Biochemist: The target is a guanylate cyclase domain-containing protein from Guillardia theta: MAGKKVYPEHRDCVTIFFSDIVSFTDISSTLPPEKISDMLDRLYSRFDNITHDHAIFKVETIGDAYMAVTNLVEDQKEDHALRIAQFAKLAVQCASETLIDRDDPSKGYVQIRVGFHSGPVVANVVGSRNLRYCLFGDTVNTASRMESNSEAGRIHCSKFSADLLKSQGGESEFRITSRGVRQIKGKGDMETFWVE

The starting binder is a nanobody: QVKLQESGGGLVQPGGSLRLSCASSVPISSFEYMGWYRQAPGKQRELVAGITGGGATVYADSVKGRFTISRDDAKNTVFLQMNSLTTEDTAVYYCNADLWSGGRYYSYWGQGTQVTVSS

Backbone model:
């Protein structure tokens, strides 16, 4: 590594997945910390296996949130939105099979909401002791909005990602349904889509 | 509360130059990334240039060699020097500042400044 500069990288078009655990604040207030850690480990171990097996780049788990990206590290120009949609469907299924508390099934299963969006990003390594590979820019912001405007057990995406998904063969595997034009905080009016 | 304020936009003829400024209400050393984005009517917002906390830069292919991003931490300001402008550069230009803190993504945006390139 001596003499080699590390530069931030620009990518013209990636697809970013975000998920969050529905009602995590309520769950975390009713369980001891070790049970919360166990729940997260069980859920995200399955996500990690899927992302590894399907060449999807895991960016970071952030408490109850999970972030993954395609077409960032590996060249996946022809199927990066499709890969994320396939992962999203599997992730929702994995959550529905993950008990909140292994010792008390009456507490039910994890539910997640999912959003994804595609576009340009800047990627950089940040930190000093624990280096983190982070993404920045408008595409990250918009992907985060798709997740926060999603619903329990549902997969939500932008028009741009819906169009990419269709162009990548996604209609053979998914039903892609417009939610109409919606006001998205910080983005104005956007047509957004359910992916089922 | 973080505020970003762009200035320096305006009308310029093709081949001309403009310098945009983005003033931050907090030290820009607080951010891990700052960038300039632009949006023409009916188009998706696109990256123009970005600069990291360490000073490393990235550029969209369409502006390489013509635009330069820079930062002045003492003035809490990020700049975009735009040279050899064409009509394709006409857009609203937005300043952006991002960080990941405590596992959370924070993204701040200015209100934008109009750049119009016409003969």
């Amino acid at each position: 590594m001596a003499g080699k500069k590390v530069y931030p990288e620009h990518r013209d078009c990636v697809t970013i997945f975000f998920s969050d655990i529905v009602s995590f604040t309520d769950i975390s207030s009713t369980l001891p910390p070790e049970k919360i850690s166990d729940m997260l480990d069980r859920l995200y171990s399955r996500f990690d296996n899927i992302t590894h097996d399907h060449a999807i780049f895991k960016v970071e788990t952030i408490g109850d949130a999970y972030m993954a990206v395609t077409n960032l590290v590996e060249d996946q120009k022809e199927d990066h939105a499709l890969r994320i949609a396939q992962f999203a469907k599997l992730a929702v299924q994995c959550a529905s099979e993950t008990l909140i508390d292994r010792d008390d099934p009456s507490k039910g299963y994890v539910q997640i909401r999912v959003g994804f969006h595609s576009g340009p990003v800047v990627a950089n390594v940040v930190g000093s002791r624990n280096l983190r590979y982070c993404l920045f820019g408008d595409t990250v912001n918009t992907a985060s909005r798709m997740e926060s405007n999603s619903e329990a057990g549902r997969i939500h995406c932008s028009k741009f990602s819906a169009d990419l998904l269709k162009s990548q063969g996604g209609e053979s595997e998914f039903r892609i349904t417009s939610r109409g034009v919606r006001q998205i905080k910080g983005k104005g009016d956007m047509e957004t889509f359910w992916v089922e | 509360q973080v505020k970003l304020q762009e200035s320096g936009g305006g009308l310029v003829q093709p081949g001309g130059s403009l310098r945009l400024s983005c003033a931050s209400s907090v030290p820009i050393s607080s951010f891990e990334y700052m960038g300039w984005y632009r949006q023409a009517p009916g188009k998706q917002r696109e990256l123009v240039a970005g600069i990291t906390g360490g000073g490393a830069t990235v550029y969209a292919d369409s502006v390489k060699g013509r635009f330069t991003i820079s930062r002045d931490d003492a003035k809490n300001t990020v700049f975009l020097q735009m040279n050899s402008l064409t009509t394709e550069d006409t857009a609203v230009y937005y300043c952006n500042a991002d960080l990941w803190s405590g596992g959370r993504y924070y993204s701040y945006w200015g209100q934008g400044t109009q750049v119009t390139v016409s003969s």

How does it sit?

Structural biologist: All structures and outcomes here are computed predictions, not measurements, and real binding may differ. Numbering is sequential along each chain, with no antibody scheme.

The binder's E32 and Y33 in CDR1 and D98 and W100 in CDR3 surround target F136. D98 and W100 also hydrogen-bond to the target backbone, at G137 and L135 respectively. CDR2 covers target P8, while framework residues Y37, R45 and W109 meet target D138.

Biochemist: With that as the running best, what about G103V, at a CDR3 glycine that grazes target I62?

Structural biologist: It underperforms badly in silico, with no reliable placement on the target. The loop may need a backbone shape that glycine adopts more easily.

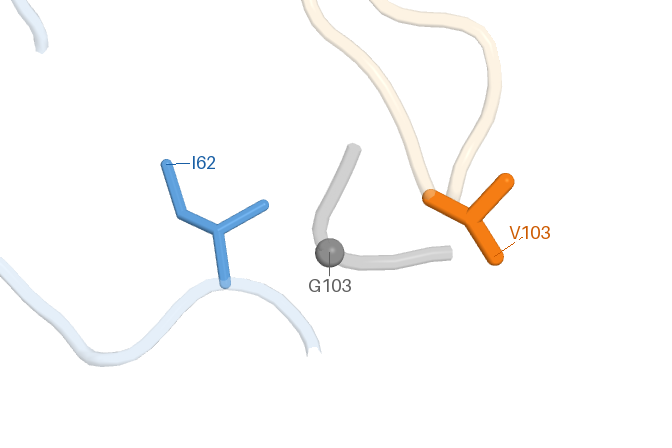
G103V is shown near target I62, with the old residue gray, the new orange and the target blue. Here and below, any dashes link polar atoms that lie close in one sampled model; a bond that most other predictions lack is treated as absent in the text.

Biochemist: Y105 in CDR3 hydrogen-bonds to the backbone of target G137 and rests against V140 and N141. What does Y105P do?

Structural biologist: It is predicted to be damaging. Proline touches target V140, N141 and S144, but the hydrogen bond disappears and the binder shifts. Losing the aromatic ring or constraining the backbone could be responsible.

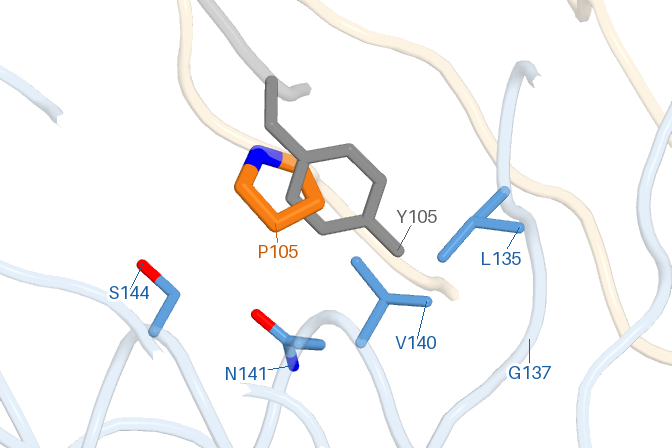
Y105P is shown with target G137, V140, N141 and S144.

Biochemist: And Y33D+N96D? Binder Y33 lies against target V122 and F136, and N96, in CDR3, brushes target G137.

Structural biologist: The pair is predicted to be severely damaging. No dependable complex emerges. Burying carboxylates is probably costly, though this candidate cannot separate the edits.

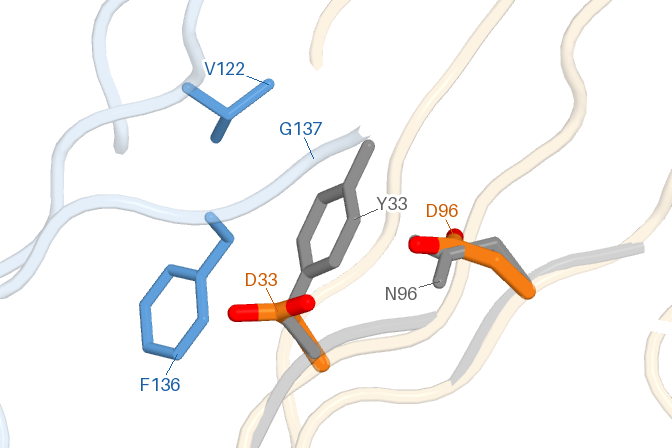
Y33D+N96D is overlaid on the earlier pose, beside target V122, F136 and G137.

Biochemist: R104 in CDR3 has no consistent target partner. How does R104Y fare?

Structural biologist: It greatly underperforms in silico and cannot be placed with confidence. The contacts don't explain why.

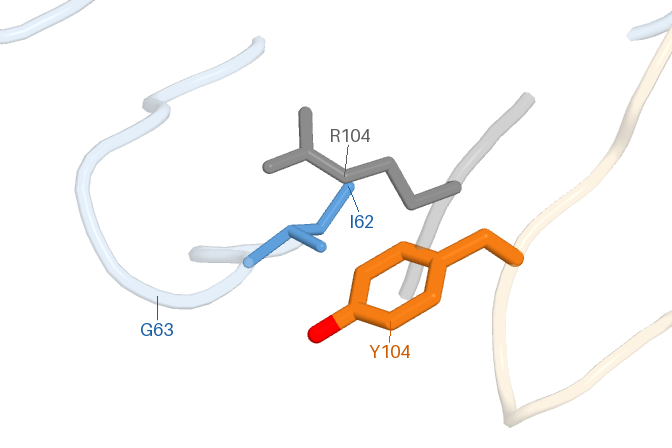
R104Y is overlaid on the earlier pose, near target I62 and G63.

Biochemist: What about G103W, at the glycine bordering target I62?

Structural biologist: That is predicted to be damaging. Tryptophan reaches target E60 and I62, while binder V58 loses target E9. The added contact apparently fails to compensate for losing glycine.

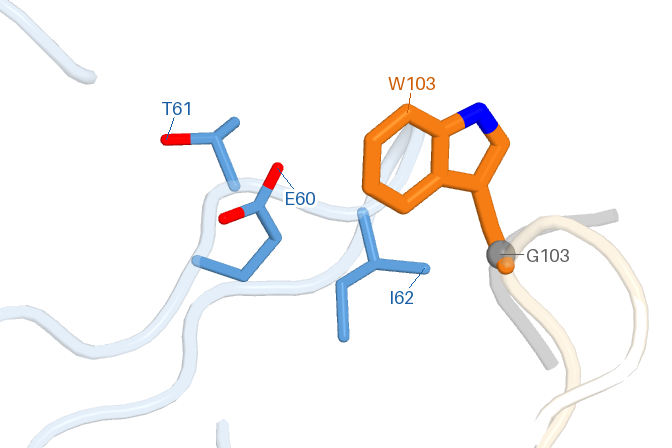
G103W is shown with target E60, T61 and I62.

Biochemist: Y33D+Y105F changes the tyrosine on target V122 and F136, and the one bonded to target G137. What happens?

Structural biologist: The candidate underperforms heavily in silico. Its position is uncertain, so the effect of removing the Y105 hydroxyl remains unclear.

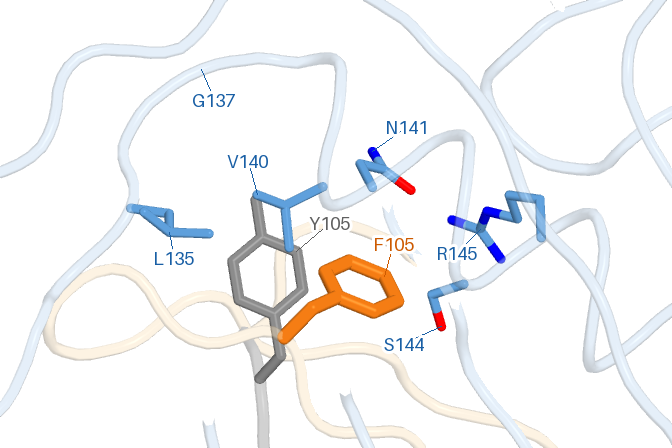
The Y105F edit is shown with target G137, V140 and N141.

Biochemist: And G103S+Y105G, replacing the glycine near target I62 and the ring on target V140 and N141?

Structural biologist: It is predicted to be very damaging, leaving no trustworthy pose. Either edit might disturb CDR3.

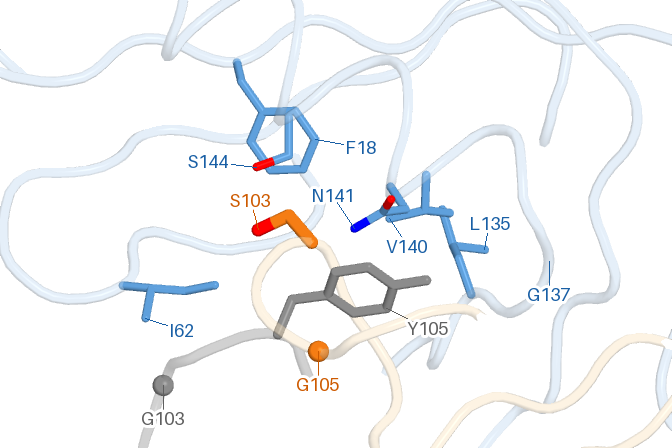
G103S+Y105G is shown with target I62, G137, V140 and N141.

Biochemist: How about Y33V+G103T, at the tyrosine on target V122 and F136 and the glycine by target I62?

Structural biologist: In silico it underperforms by a wide margin, without a settled arrangement. Valine may be too short and threonine may strain the loop, but neither can be blamed individually.

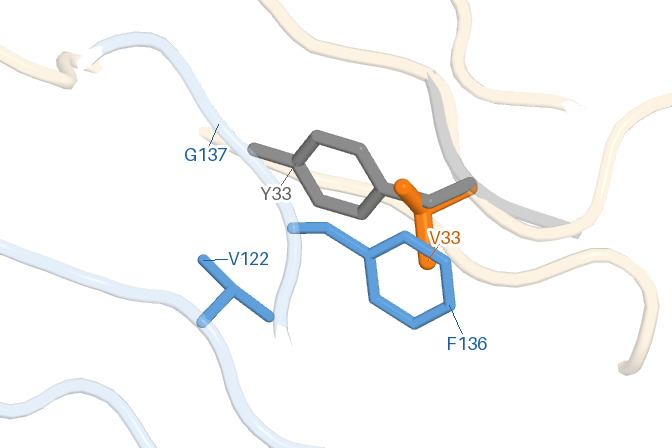
The Y33V edit is overlaid on the earlier pose, with target V122, F136 and G137.

Biochemist: What does G103S do alone, beside target I62?

Structural biologist: It is predicted to be severely damaging, and the binder finds no reliable position. Since small serine fares worse than tryptophan, bulk is a poor explanation. Glycine's backbone freedom seems likelier to matter.

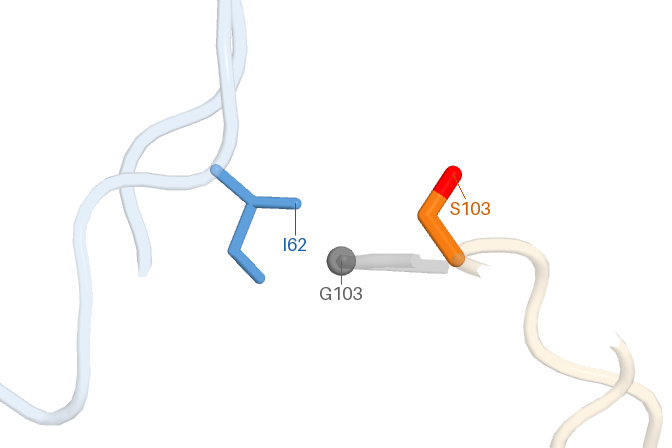
G103S is overlaid on the earlier pose, next to target I62.

Biochemist: And Y33D alone, where the ring meets target V122 and F136?

Structural biologist: It underperforms sharply in silico, with no credible placement. A short, charged side chain presumably suits that hydrophobic patch poorly. This edit could by itself account for both earlier pairs containing it.

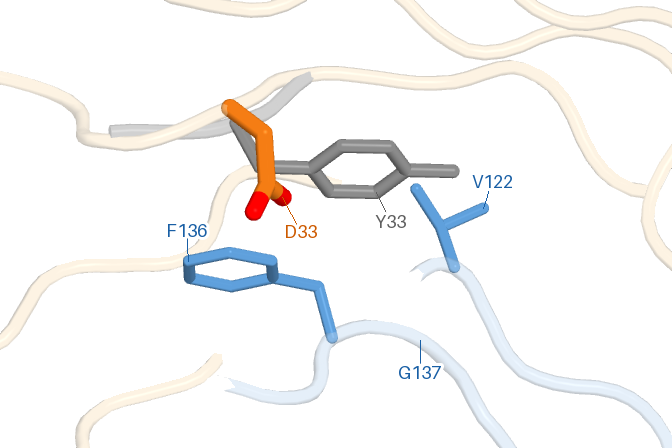
Y33D is overlaid on the earlier pose, with target V122, F136 and G137.

Biochemist: Y59 in CDR2 skims target H10, and binder Y105 contacts target G137, V140 and N141. What about Y59D+Y105A?

Structural biologist: Together they are predicted to be highly damaging. The complex is too uncertain to interpret; the added charge or either missing ring might matter.

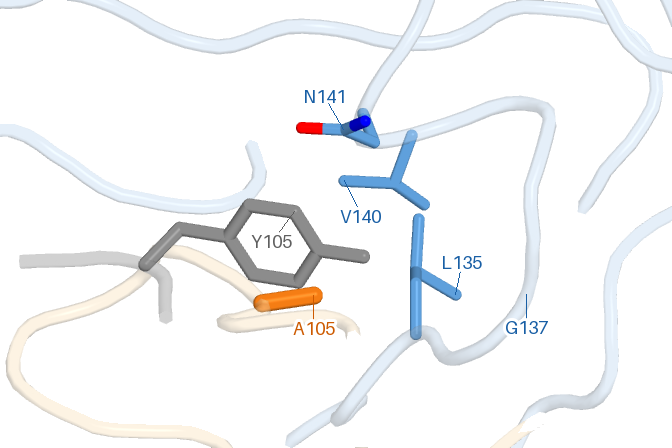
The Y105A edit is shown with target L135, G137, V140 and N141.

Biochemist: How does Y33H fare, at the tyrosine on target V122 and F136?

Structural biologist: In silico it falls far below the running best, still the starting design. Histidine keeps target F136 but loses V122. The binder shifts, and its L47 leaves target H10. A smaller, more polar ring seems unable to span the patch.

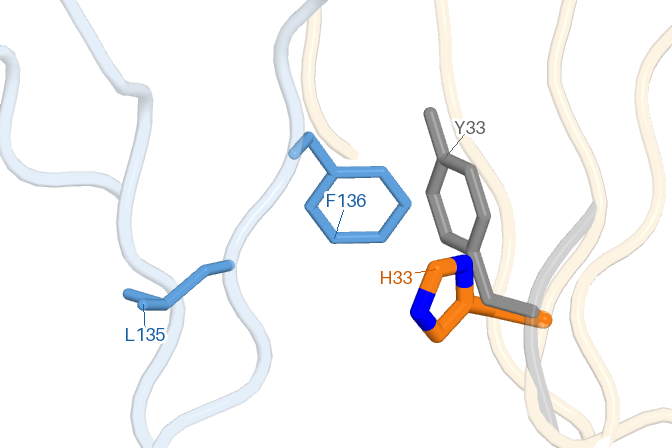
Y33H is shown with target L135 and F136, the old binder overlaid on the new pose.

Biochemist: What about Y33V+Y105V? The first tyrosine covers target V122 and F136, and the second meets target G137, V140 and N141.

Structural biologist: The combination is predicted to be severely damaging, and no convincing complex forms. Valine is hydrophobic but may lack the reach of a ring at either site.

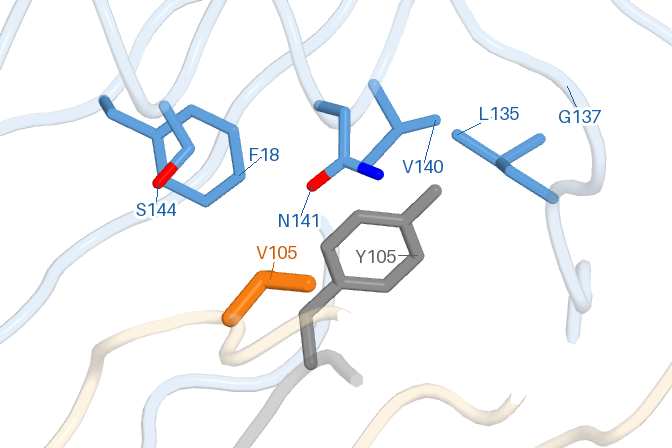
The Y105V edit is shown with target L135, G137, V140 and N141.

Biochemist: And L99Y+Y105F? In CDR3, L99 has no stable target contact, while Y105 bonds to target G137 and touches V140 and N141.

Structural biologist: This candidate outperforms the start in silico and becomes the running best. F105 gives up the hydrogen bond but keeps target V140 and N141 and adds F136. Binder Y99 just grazes F136, and W100 gains target V140, although L47 and V58 lose target V122 and E9 respectively. Closer hydrophobic packing may explain the gain, but neither edit can take sole credit.

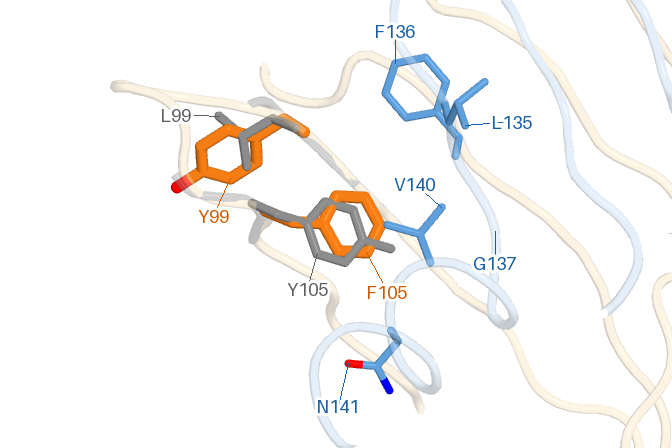
L99Y+Y105F is shown with target F136, G137, V140 and N141.

Biochemist: With those two carried forward, what does T52V do? T52 in CDR2 rests on target P8.

Structural biologist: It is predicted to be advantageous and joins the running best. Valine keeps target P8 and adds N124, while binder L47 and V58 regain target V122 and E9. Swapping a hydroxyl for a methyl preserves the shape and probably suits the nonpolar proline better.

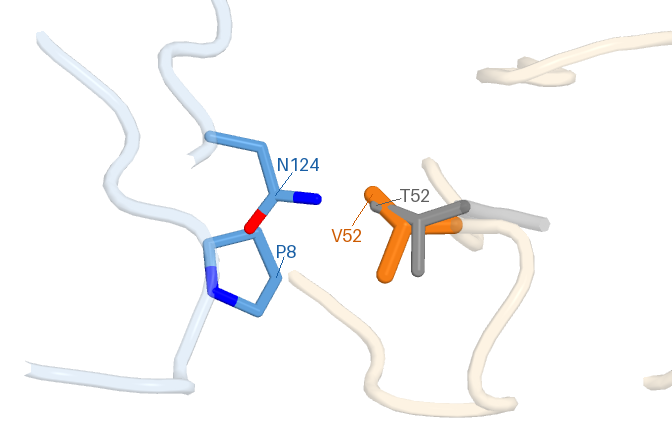
T52V is shown with target P8 and N124.

Biochemist: And V52T+F105Q? Binder V52 touches target P8 and N124, and F105 lies against target F136, V140 and N141.

Structural biologist: It greatly underperforms in silico, so the running best stands. Threonine loses target N124, glutamine keeps only V140, and binder V58 leaves target E9. Undoing T52V presumably costs something, and replacing the ring with a flexible polar chain may cost more.

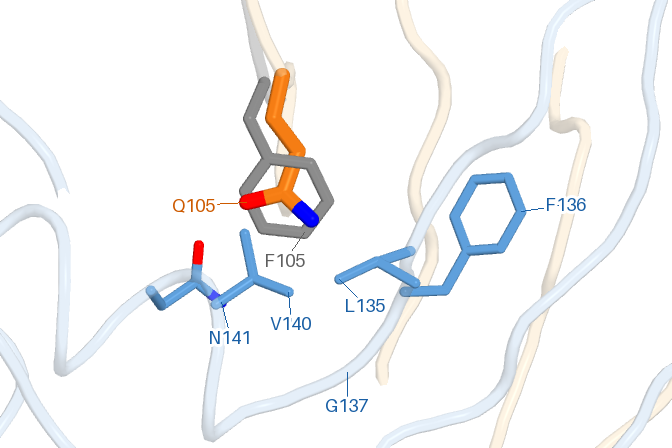
The F105Q edit is shown with target F136, V140 and N141.

Biochemist: Which design is best overall?

Structural biologist: The one carrying T52V+L99Y+Y105F, which far outperforms the start in silico and has a confidently predicted interface. Its sequence is: QVKLQESGGGLVQPGGSLRLSCASSVPISSFEYMGWYRQAPGKQRELVAGIVGGGATVYADSVKGRFTISRDDAKNTVFLQMNSLTTEDTAVYYCNADYWSGGRFYSYWGQGTQVTVSS

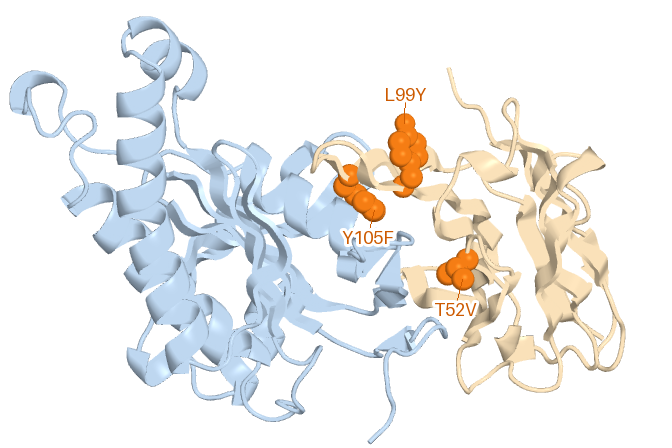
The final complex is shown with the target pale blue, the binder pale orange and the side chains changed by T52V+L99Y+Y105F as orange spheres.

Biochemist: So what does this target want from a binder?

Structural biologist: The predictions favor aromatic side chains around target F136: tyrosine at binder position 33, reaching target V122, and a ring at 105, covering target V140 and N141. Phenylalanine serves there alongside Y99, so the hydroxyl appears dispensable. Binder D98 and W100 supply hydrogen bonds to the target backbone, though no candidate tests them. Valine is preferred to threonine at binder position 52, against target P8 and N124.

They disfavor smaller or charged residues at binder position 33, and every candidate lacking an aromatic ring at 105 underperforms, although most carry a second edit. They also favor keeping binder G103 and avoiding tyrosine at 104: a loop residue with little target contact is not necessarily free to change.